Designing a minibinder for nucleolar pre-ribosomal-associated protein 1

The target is a Spirurina sequence, possibly a single domain, identified as nucleolar pre-ribosomal-associated protein 1 by orthology to a human protein. Its site is a mostly helical surface mixing hydrophobic and charged side chains.

Target sequence: MSFLVLKPTVDIENVPEFYKLFLSSTVQYHHKERQWILTLIADSLIEPYDYNVLQKRYVIKLCLSLFTSNMSTMETRKLVLIILRSALKHQSVAKDLFYRSNLQSWITVTAQQSTLSRWEKVFLCQLFITLYEHIKTFMMNETNQNDIKSKNQIALQQKICQMLSRKMKQMLDEVDDSGRAVWSKKLDDLISSDWSEKEVVENDNA

The starting binder has 77 residues, forming two helices joined by a loop.

Starting sequence: MRRRLERRLEELDKEFRSFLEVAAIIMRFFMHDDGDDGSPRHERFVRRIYRRIRRFQGSFDEEYFELFERFIEEIFR

Computed backbone of the complex, before any changes:
Amino acid sequence: MSFLVLKPTVDIENVPEFYKLFLSSTVQYHHKERQWILTLIADSLIEPYDYNVLQKRYVIKLCLSLFTSNMSTMETRKLVLIILRSALKHQSVAKDLFYRSNLQSWITVTAQQSTLSRWEKVFLCQLFITLYEHIKTFMMNETNQNDIKSKNQIALQQKICQMLSRKMKQMLDEVDDSGRAVWSKKLDDLISSDWSEKEVVENDNA
Amino acid sequence: MRRRLERRLEELDKEFRSFLEVAAIIMRFFMHDDGDDGSPRHERFVRRIYRRIRRFQGSFDEEYFELFERFIEEIFR
């Protein structure tokens, strides 16, 4: 039972072994290990603290780099997208991804790559929409503070959102996918939204 | 036919060893508490990772399940 003598030692010096699993291209079996790790990460992102652990260990940055790597399989890219979807369930995480990782720009540039499948491009569009729905909500709450500097920053971010949303809509229109109408409408909503106005209740009031 | 079965058994045993090695690397990587304050949130995260590793082992038969449980118990003593 030789594996039972493997006692894990929790220390910072074991961190390079984890990164070697992600970065090594020389061992053919490592793509199964990457899939295990990525699946565990996707399933373990429940609360914002979980994201903080990953972020402090550069796992988010590694996932984004892995997605664009020429050595990544389609399954690996799918798992990275699922991880991002899980992370984006929380507004505080979406805010960190927006400011620290510039995720909105990463998505729009990455979606233009010709090597991505239609499914991946649509998934990226969904992540973009989810990200900006959180950011819009955050920004509109800040508008109620009446700070001129905050209002100018919110107006700038609104214009950036509109510009990037138009690029994502142009990409989505070029994808021949039967489900795109739903996402195209949500992008139109982002393009036309006014972040300077407090939203009146949009739900049914009946 | 017997050679095919023997090779299949060797591959399963090798896969299980690889699984345990990766599991150990994952647990070492995440067990370190960044704050040293005995964070209950960190313990919840690590325990969740452990449960996911245990669930992922379901591609191995029950004989390996017992080995996995003993391996994890040794890690968390």
């Amino acid at each position: 039972m030789s594996f039972l003598v493997l006692k894990p030692t929790v220390d910072i010096e074991n961190v390079p072994e984890f990164y070697k699993l992600f970065l090594s291209s020389t061992v053919q079996y490592h793509h199964k290990e990457r899939q295990w790790i990525l699946t565990l990460i996707a399933d373990s992102l429940i609360e914002p603290y979980d994201y903080n652990v990953l972020q402090k260990r550069y796992v988010i940055k590694l996932c984004l780099s892995l997605f664009t790597s020429n050595m990544s399989t389609m399954e690996t890219r799918k798992l990275v997208l699922i991880i991002l979807r899980s992370a984006l369930k929380h507004q505080s995480v979406a805010k960190d991804l927006f400011y620290r990782s510039n995720l909105q720009s990463w998505i729009t540039v990455t979606a233009q790559q010709s090597t991505l499948s239609r499914w991946e491009k649509v998934f990226l569009c969904q992540l973009f929409i989810t990200l900006y729905e959180h950011i819009k909500t955050f920004m509109m709450n800040e508008t109620n503070q009446n700070d001129i500097k905050s209002k100018n920053q919110i107006a700038l971010q609104q214009k950036i959102c509109q510009m990037l949303s138009r690029k994502m809509k142009q990409m989505l229109d070029e994808v021949d996918d039967s489900g795109r109408a739903v996402w195209s409408k949500k992008l139109d909503d982002l393009i036309s939204s006014d972040w300077s106005e407090k939203e009146v209740v949009e739900n049914d009031n009946a | 036919m017997r050679r095919r079965l023997e090779r299949r058994l060797e591959e399963l045993d090798k896969e299980f060893r690889s699984f345990l090695e990766v599991a150990a690397i994952i647990m070492r990587f995440f067990m370190h508490d960044d704050g040293d304050d005995g964070s209950p949130r960190h313990e919840r995260f690590v325990r969740r990772i452990y449960r996911r590793i245990r669930r992922f082992q379901g591609s191995f038969d029950e004989e390996y399940f017992e080995l996995f449980e003993r391996f994890i118990e040794e890690i968390f003593r």

All structures and outcomes here are model predictions, so experiments might show different effects on binding.

1. Q: What happens with E to K at position 15 and F to Y at position 29, both in the binder's first helix? A: The pair is predicted to be harmful, and the candidate has no reliable placement. Binder E15 had a salt bridge with target K32, which lysine could repel. Binder F29 lay against target V15, F18, Y19, R57 and V59, a largely greasy patch that may not suit a hydroxyl. Either mutation could be responsible.

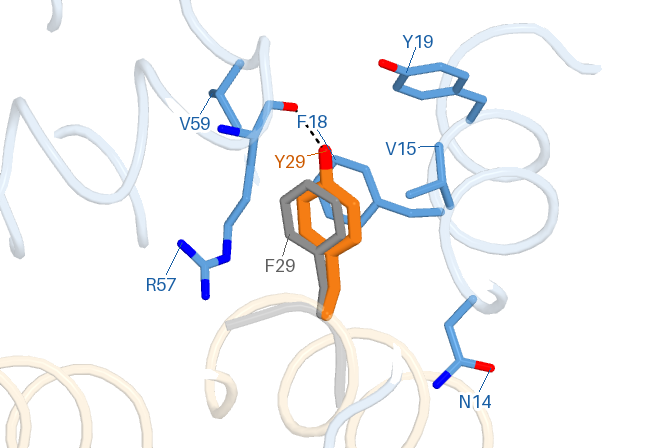
F to Y at position 29 near target F18, Y19 and R57, with the old side chain gray, the new one orange and target residues blue. Dashes in these pictures mark polar contacts in a single prediction; the text follows the consensus of the predictions, so the two can differ.

2. Q: What about R to F at position 48 with R to Q at position 70, in the second helix? A: Together they are predicted to be very harmful, leaving the binding arrangement uncertain. Binder R48 formed salt bridges with target E47 and D50 and a hydrogen bond to the S44 backbone, none of which a phenyl ring can make. Binder R70 only grazed target L4, so position 48 is the likelier cause.

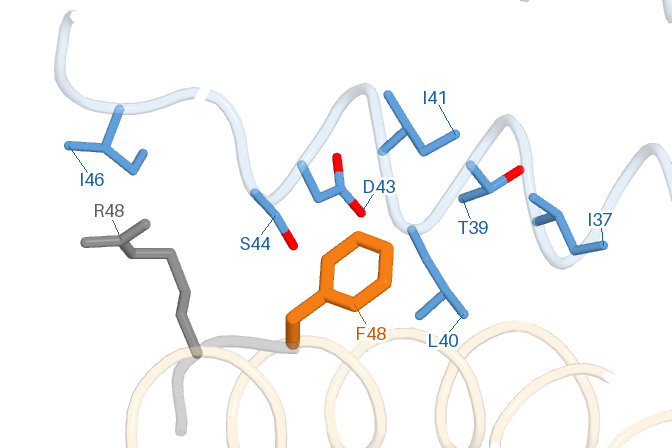
R to F at position 48, overlaid on the earlier pose, near target D43, S44 and I46.

3. Q: How does F to Y at position 71 fare? A: It is predicted to be harmless, with no gain. Binder F71, late in the second helix, rested on target F3, while tyrosine finds no lasting partner. That contact appears dispensable.

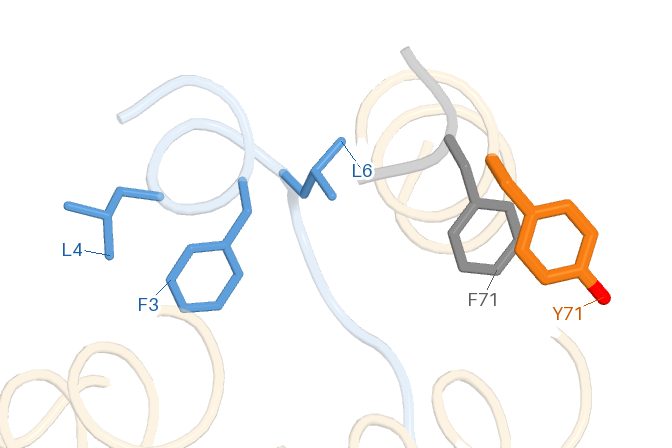
F to Y at position 71 beside target F3, L4 and L6.

4. Q: What does D to M at position 34 do? A: This loop mutation is predicted to be very harmful. Binder D34 paired with target R57, and the candidate cannot be placed with confidence. Neutral methionine probably fails to replace that charge attraction.

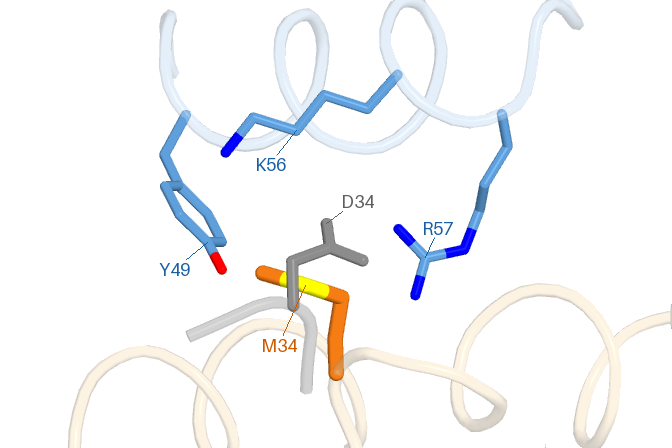
D to M at position 34, overlaid on the earlier pose, near target K56 and R57.

5. Q: And F to Y at position 45 with F to L at position 71? A: The combination is predicted to be severely harmful, with no dependable pose. In the second helix, binder F45 leaned on target D50 and V53, and binder F71 on target F3. Since candidate 3 tolerates losing the latter contact, a poorly accommodated hydroxyl at 45 is plausible, though untested alone.

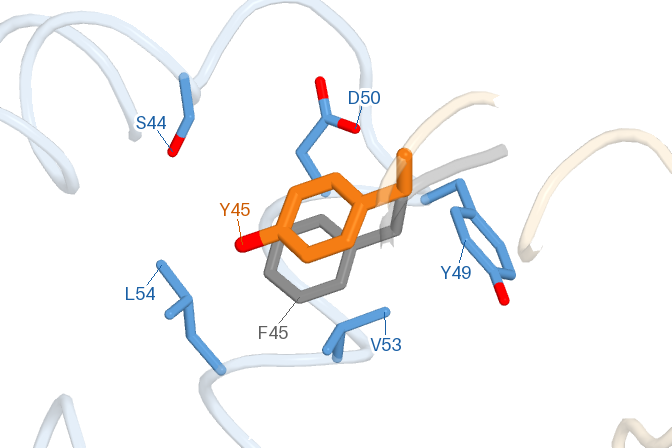
F to Y at position 45 near target D50, V53 and L54.

6. Q: What comes of R to Q at position 48 by itself? A: It is predicted to be harmful, and the placement is unresolved. Glutamine can donate hydrogen bonds but cannot form arginine's salt bridges with target E47 and D50. Together with candidate 2, this suggests that positive charge matters here.

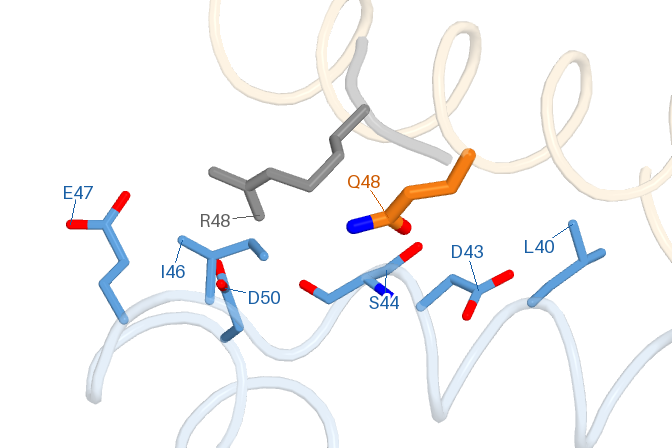
R to Q at position 48, overlaid on the earlier pose, near target S44, E47 and D50.

7. Q: What follows from D to E at position 37? A: The mutation is predicted to be helpful, giving a new best design so far. Neither acid at this loop position touches the target consistently. Binder E15 gains contact with target W36, but the link to a slightly longer loop side chain is unclear.

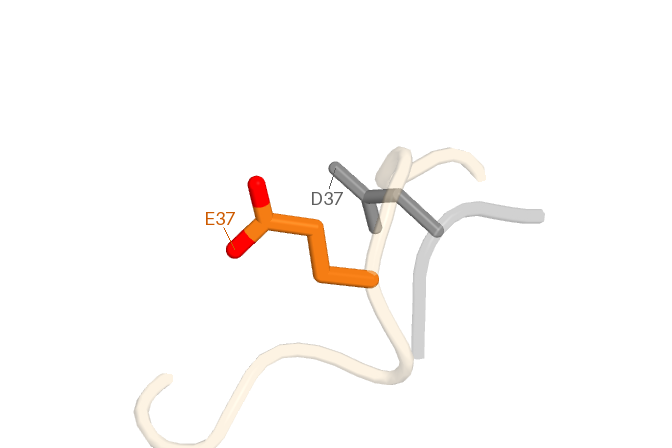
D to E at position 37, with no target residue near enough to draw.

8. Q: With E37 carried forward, how does F to L at position 30 compare? A: It is predicted to be harmless but no better, and is not kept. Binder F30, in the first helix, pressed against target V53, L54 and R57, which the smaller leucine only brushes. Binder H42 loses target V53, while binder I26 and R52 gain target L40 and T39 respectively, perhaps compensating.

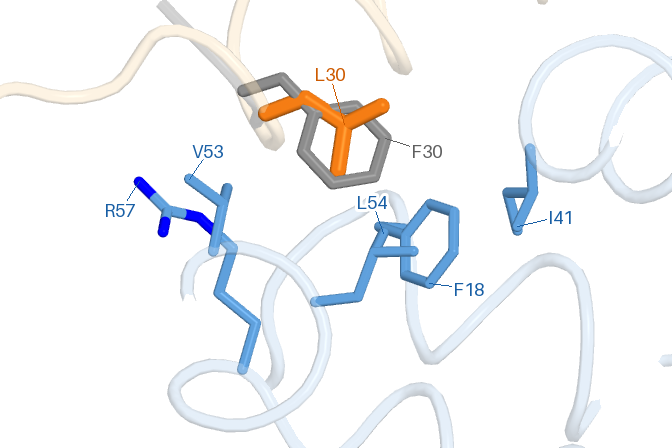
F to L at position 30 near target V53, L54 and R57.

9. Q: What about K to R at position 14 with E to R at position 21? A: This first-helix pair is predicted to be helpful, and both join the best design so far. Neither original residue had a stable target contact. Now binder R14 skims target Y29, binder R21 forms a salt bridge with target E33, and binder F60 reaches target W36. Reversing a charge near E33 is an appealing explanation, but the two mutations are not separated.

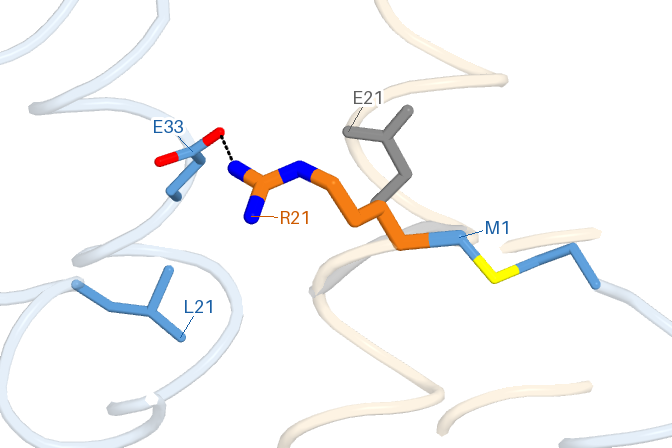
E to R at position 21, with the old binder overlaid on the new pose, near target L21 and E33.

10. Q: How does R to Y at position 41 turn out? A: It is predicted to be harmful. Both side chains at this second-helix position lie against target Y49, but neighboring binder H42 loses its hydrogen bond to that residue. Binder F30 also leaves target I41, although binder I49 gains target S44. The stiffer ring may disturb the fit around Y49.

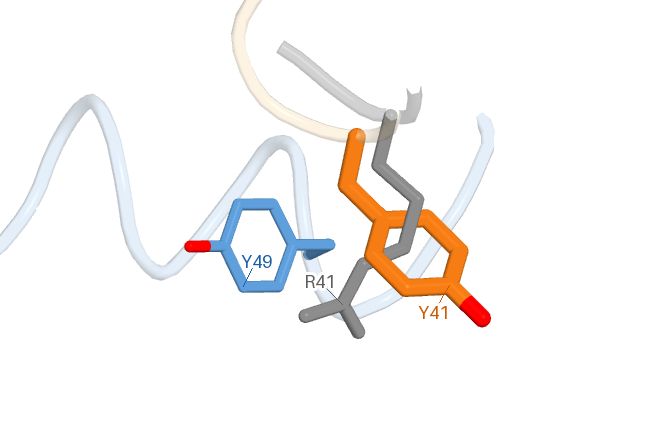
R to Y at position 41 beside target Y49.

11. Q: What is the effect of Y to R at position 50? A: The candidate is essentially level, so the mutation is predicted to be harmless and is left behind. Neither side chain at this second-helix position holds onto the target. Binder D33 gains salt bridges with target K56 and R57 while binder H42 loses target V53, possibly offsetting changes.

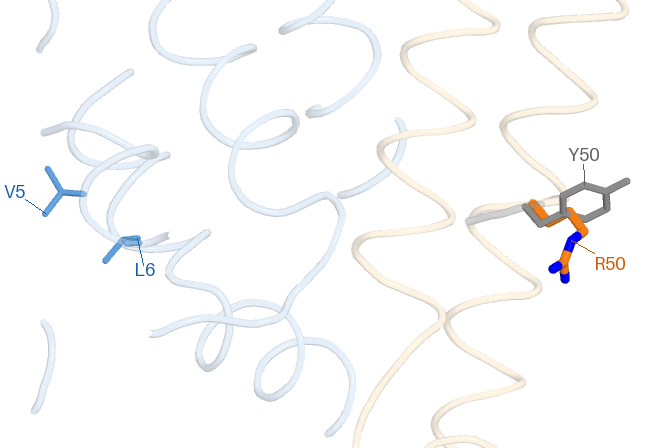
Y to R at position 50 near target V5 and L6.

12. Q: And D to G at position 36? A: The mutation is predicted to be strongly harmful, and no trustworthy pose emerges. In the best design so far, binder D36 forms a salt bridge with target K56. Glycine removes the charge and may also loosen the loop.

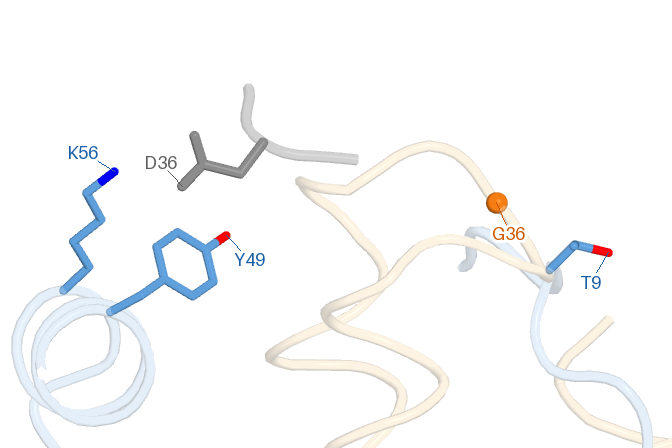
D to G at position 36, overlaid on the earlier pose, near target Y49 and K56.

13. Q: What happens with R to I at position 14? A: It is predicted to be very harmful. The light touch on target Y29 disappears, and binder F30, F45 and F60 lose target I41, S44 and W36 respectively. A long, basic side chain may suit this edge better than a branched hydrophobic one, though so faint a contact hardly explains the drop.

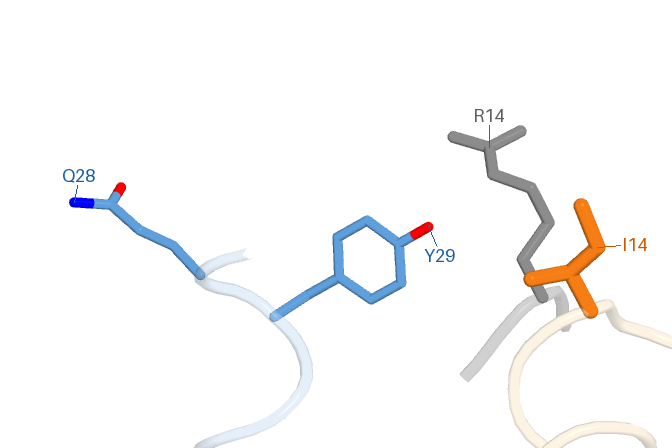
R to I at position 14 near target Q28 and Y29.

14. Q: How does M to I at position 27 do? A: This first-helix mutation is predicted to be markedly harmful. Neither residue contacts the target steadily, yet the same three phenylalanine contacts vanish as in candidate 13. Branching close to the backbone might alter the binder's own packing, but the contacts give no direct explanation.

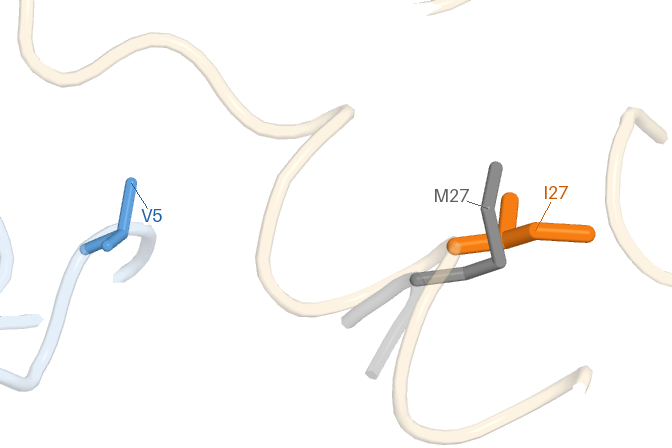
M to I at position 27 near target V5.

15. Q: What about R to A at position 28, in the same helix? A: It is predicted to be highly harmful. Binder R28 lightly touched target E17, whereas alanine sits against target N14. Binder M27, Y50 and I72 gain target F3, but those three phenylalanine contacts go again. A positive charge near E17 may help position the helix.

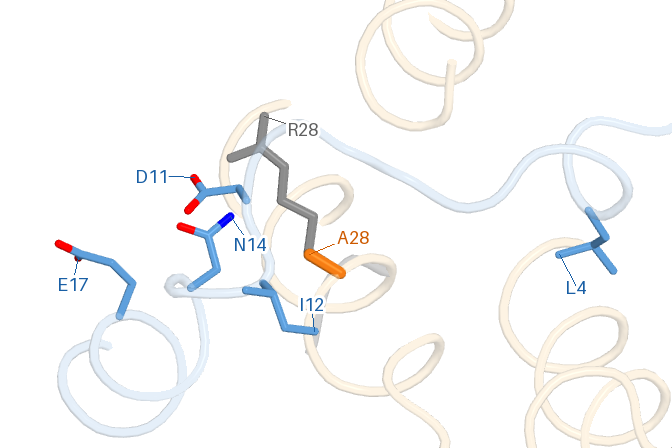
R to A at position 28 near target N14 and E17.

16. Q: What does I to Y at position 25 bring? A: The mutation is predicted to be harmful. Binder I25, in the first helix, nestled against target E17, F18 and L21, and tyrosine trades this for a hydrogen bond to E17. Binder I49 gains target S44, but binder F30 loses target I41. Compact hydrophobic packing seems worth more than the new bond.

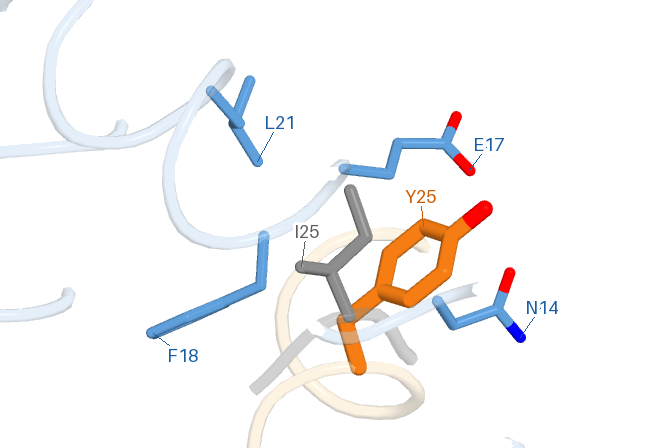
I to Y at position 25 near target E17, F18 and L21.

17. Q: And I to A at neighboring position 26? A: It is predicted to be helpful and becomes part of the best design so far. Isoleucine rested on target I37, while alanine just brushes I37 and L40. Binder H32 gains target I12 and binder I49 gains target L40 and S44, although binder F30 loses target V53 and R57. Less bulk may let the helices settle more favorably.

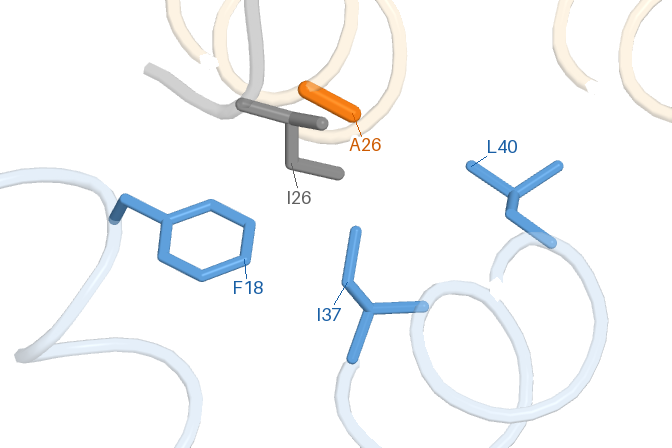
I to A at position 26 near target F18, I37 and L40.

18. Q: How does D to L at position 34 fare? A: It is predicted to be very harmful. Binder D34 touched target K56 and formed a salt bridge with R57, whereas leucine merely rests on R57. The binder shifts, gaining some contacts but losing others, including the salt bridge from its R44 to target E47. As with methionine, the missing negative charge is the likely cause.

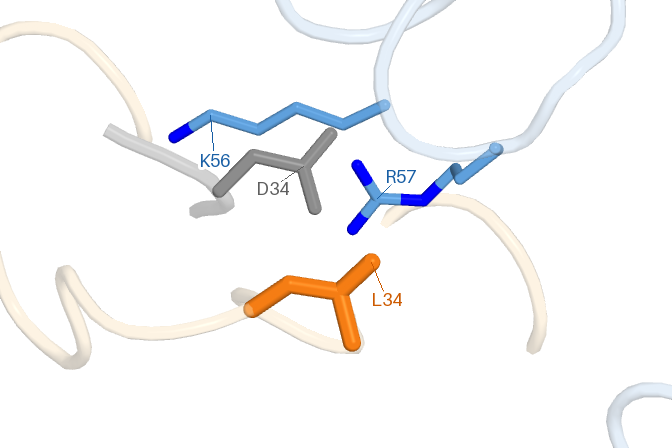
D to L at position 34, with the old binder overlaid on the new pose, near target K56 and R57.

The overall best is candidate 17, carrying R14, R21, A26 and E37. It is predicted to be far better than the start, with a confidently modelled interface.

Final sequence: MRRRLERRLEELDREFRSFLRVAAIAMRFFMHDDGDEGSPRHERFVRRIYRRIRRFQGSFDEEYFELFERFIEEIFR

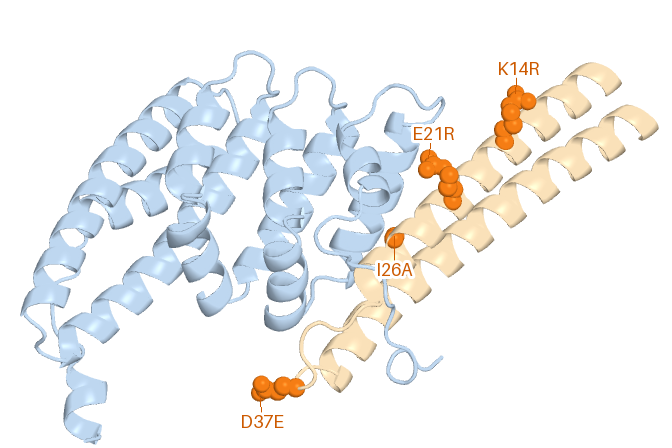
The final complex, with the target pale blue, the binder pale orange and side chains that differ from the start as orange spheres.

What does this target want from a binder? The predictions favor a hydrophobic center: binder I25 and F29 around target F18, binder F19, F56 and F60 on target W36, and binder F45 on target V53, with a small side chain at binder position 26. Around it they favor complementary charges: binder R21, R28 and R48 facing target E33, E17 and D50, and loop acids D34 and D36 near target R57 and K56. They also favor keeping binder R14, M27 and E37, for less clear reasons, and binder R41 and H42 against target Y49. They disfavor neutralizing those charge pairs, isoleucine at binder position 14 or 27, and tyrosine at 25 or 41, and possibly at 29 or 45.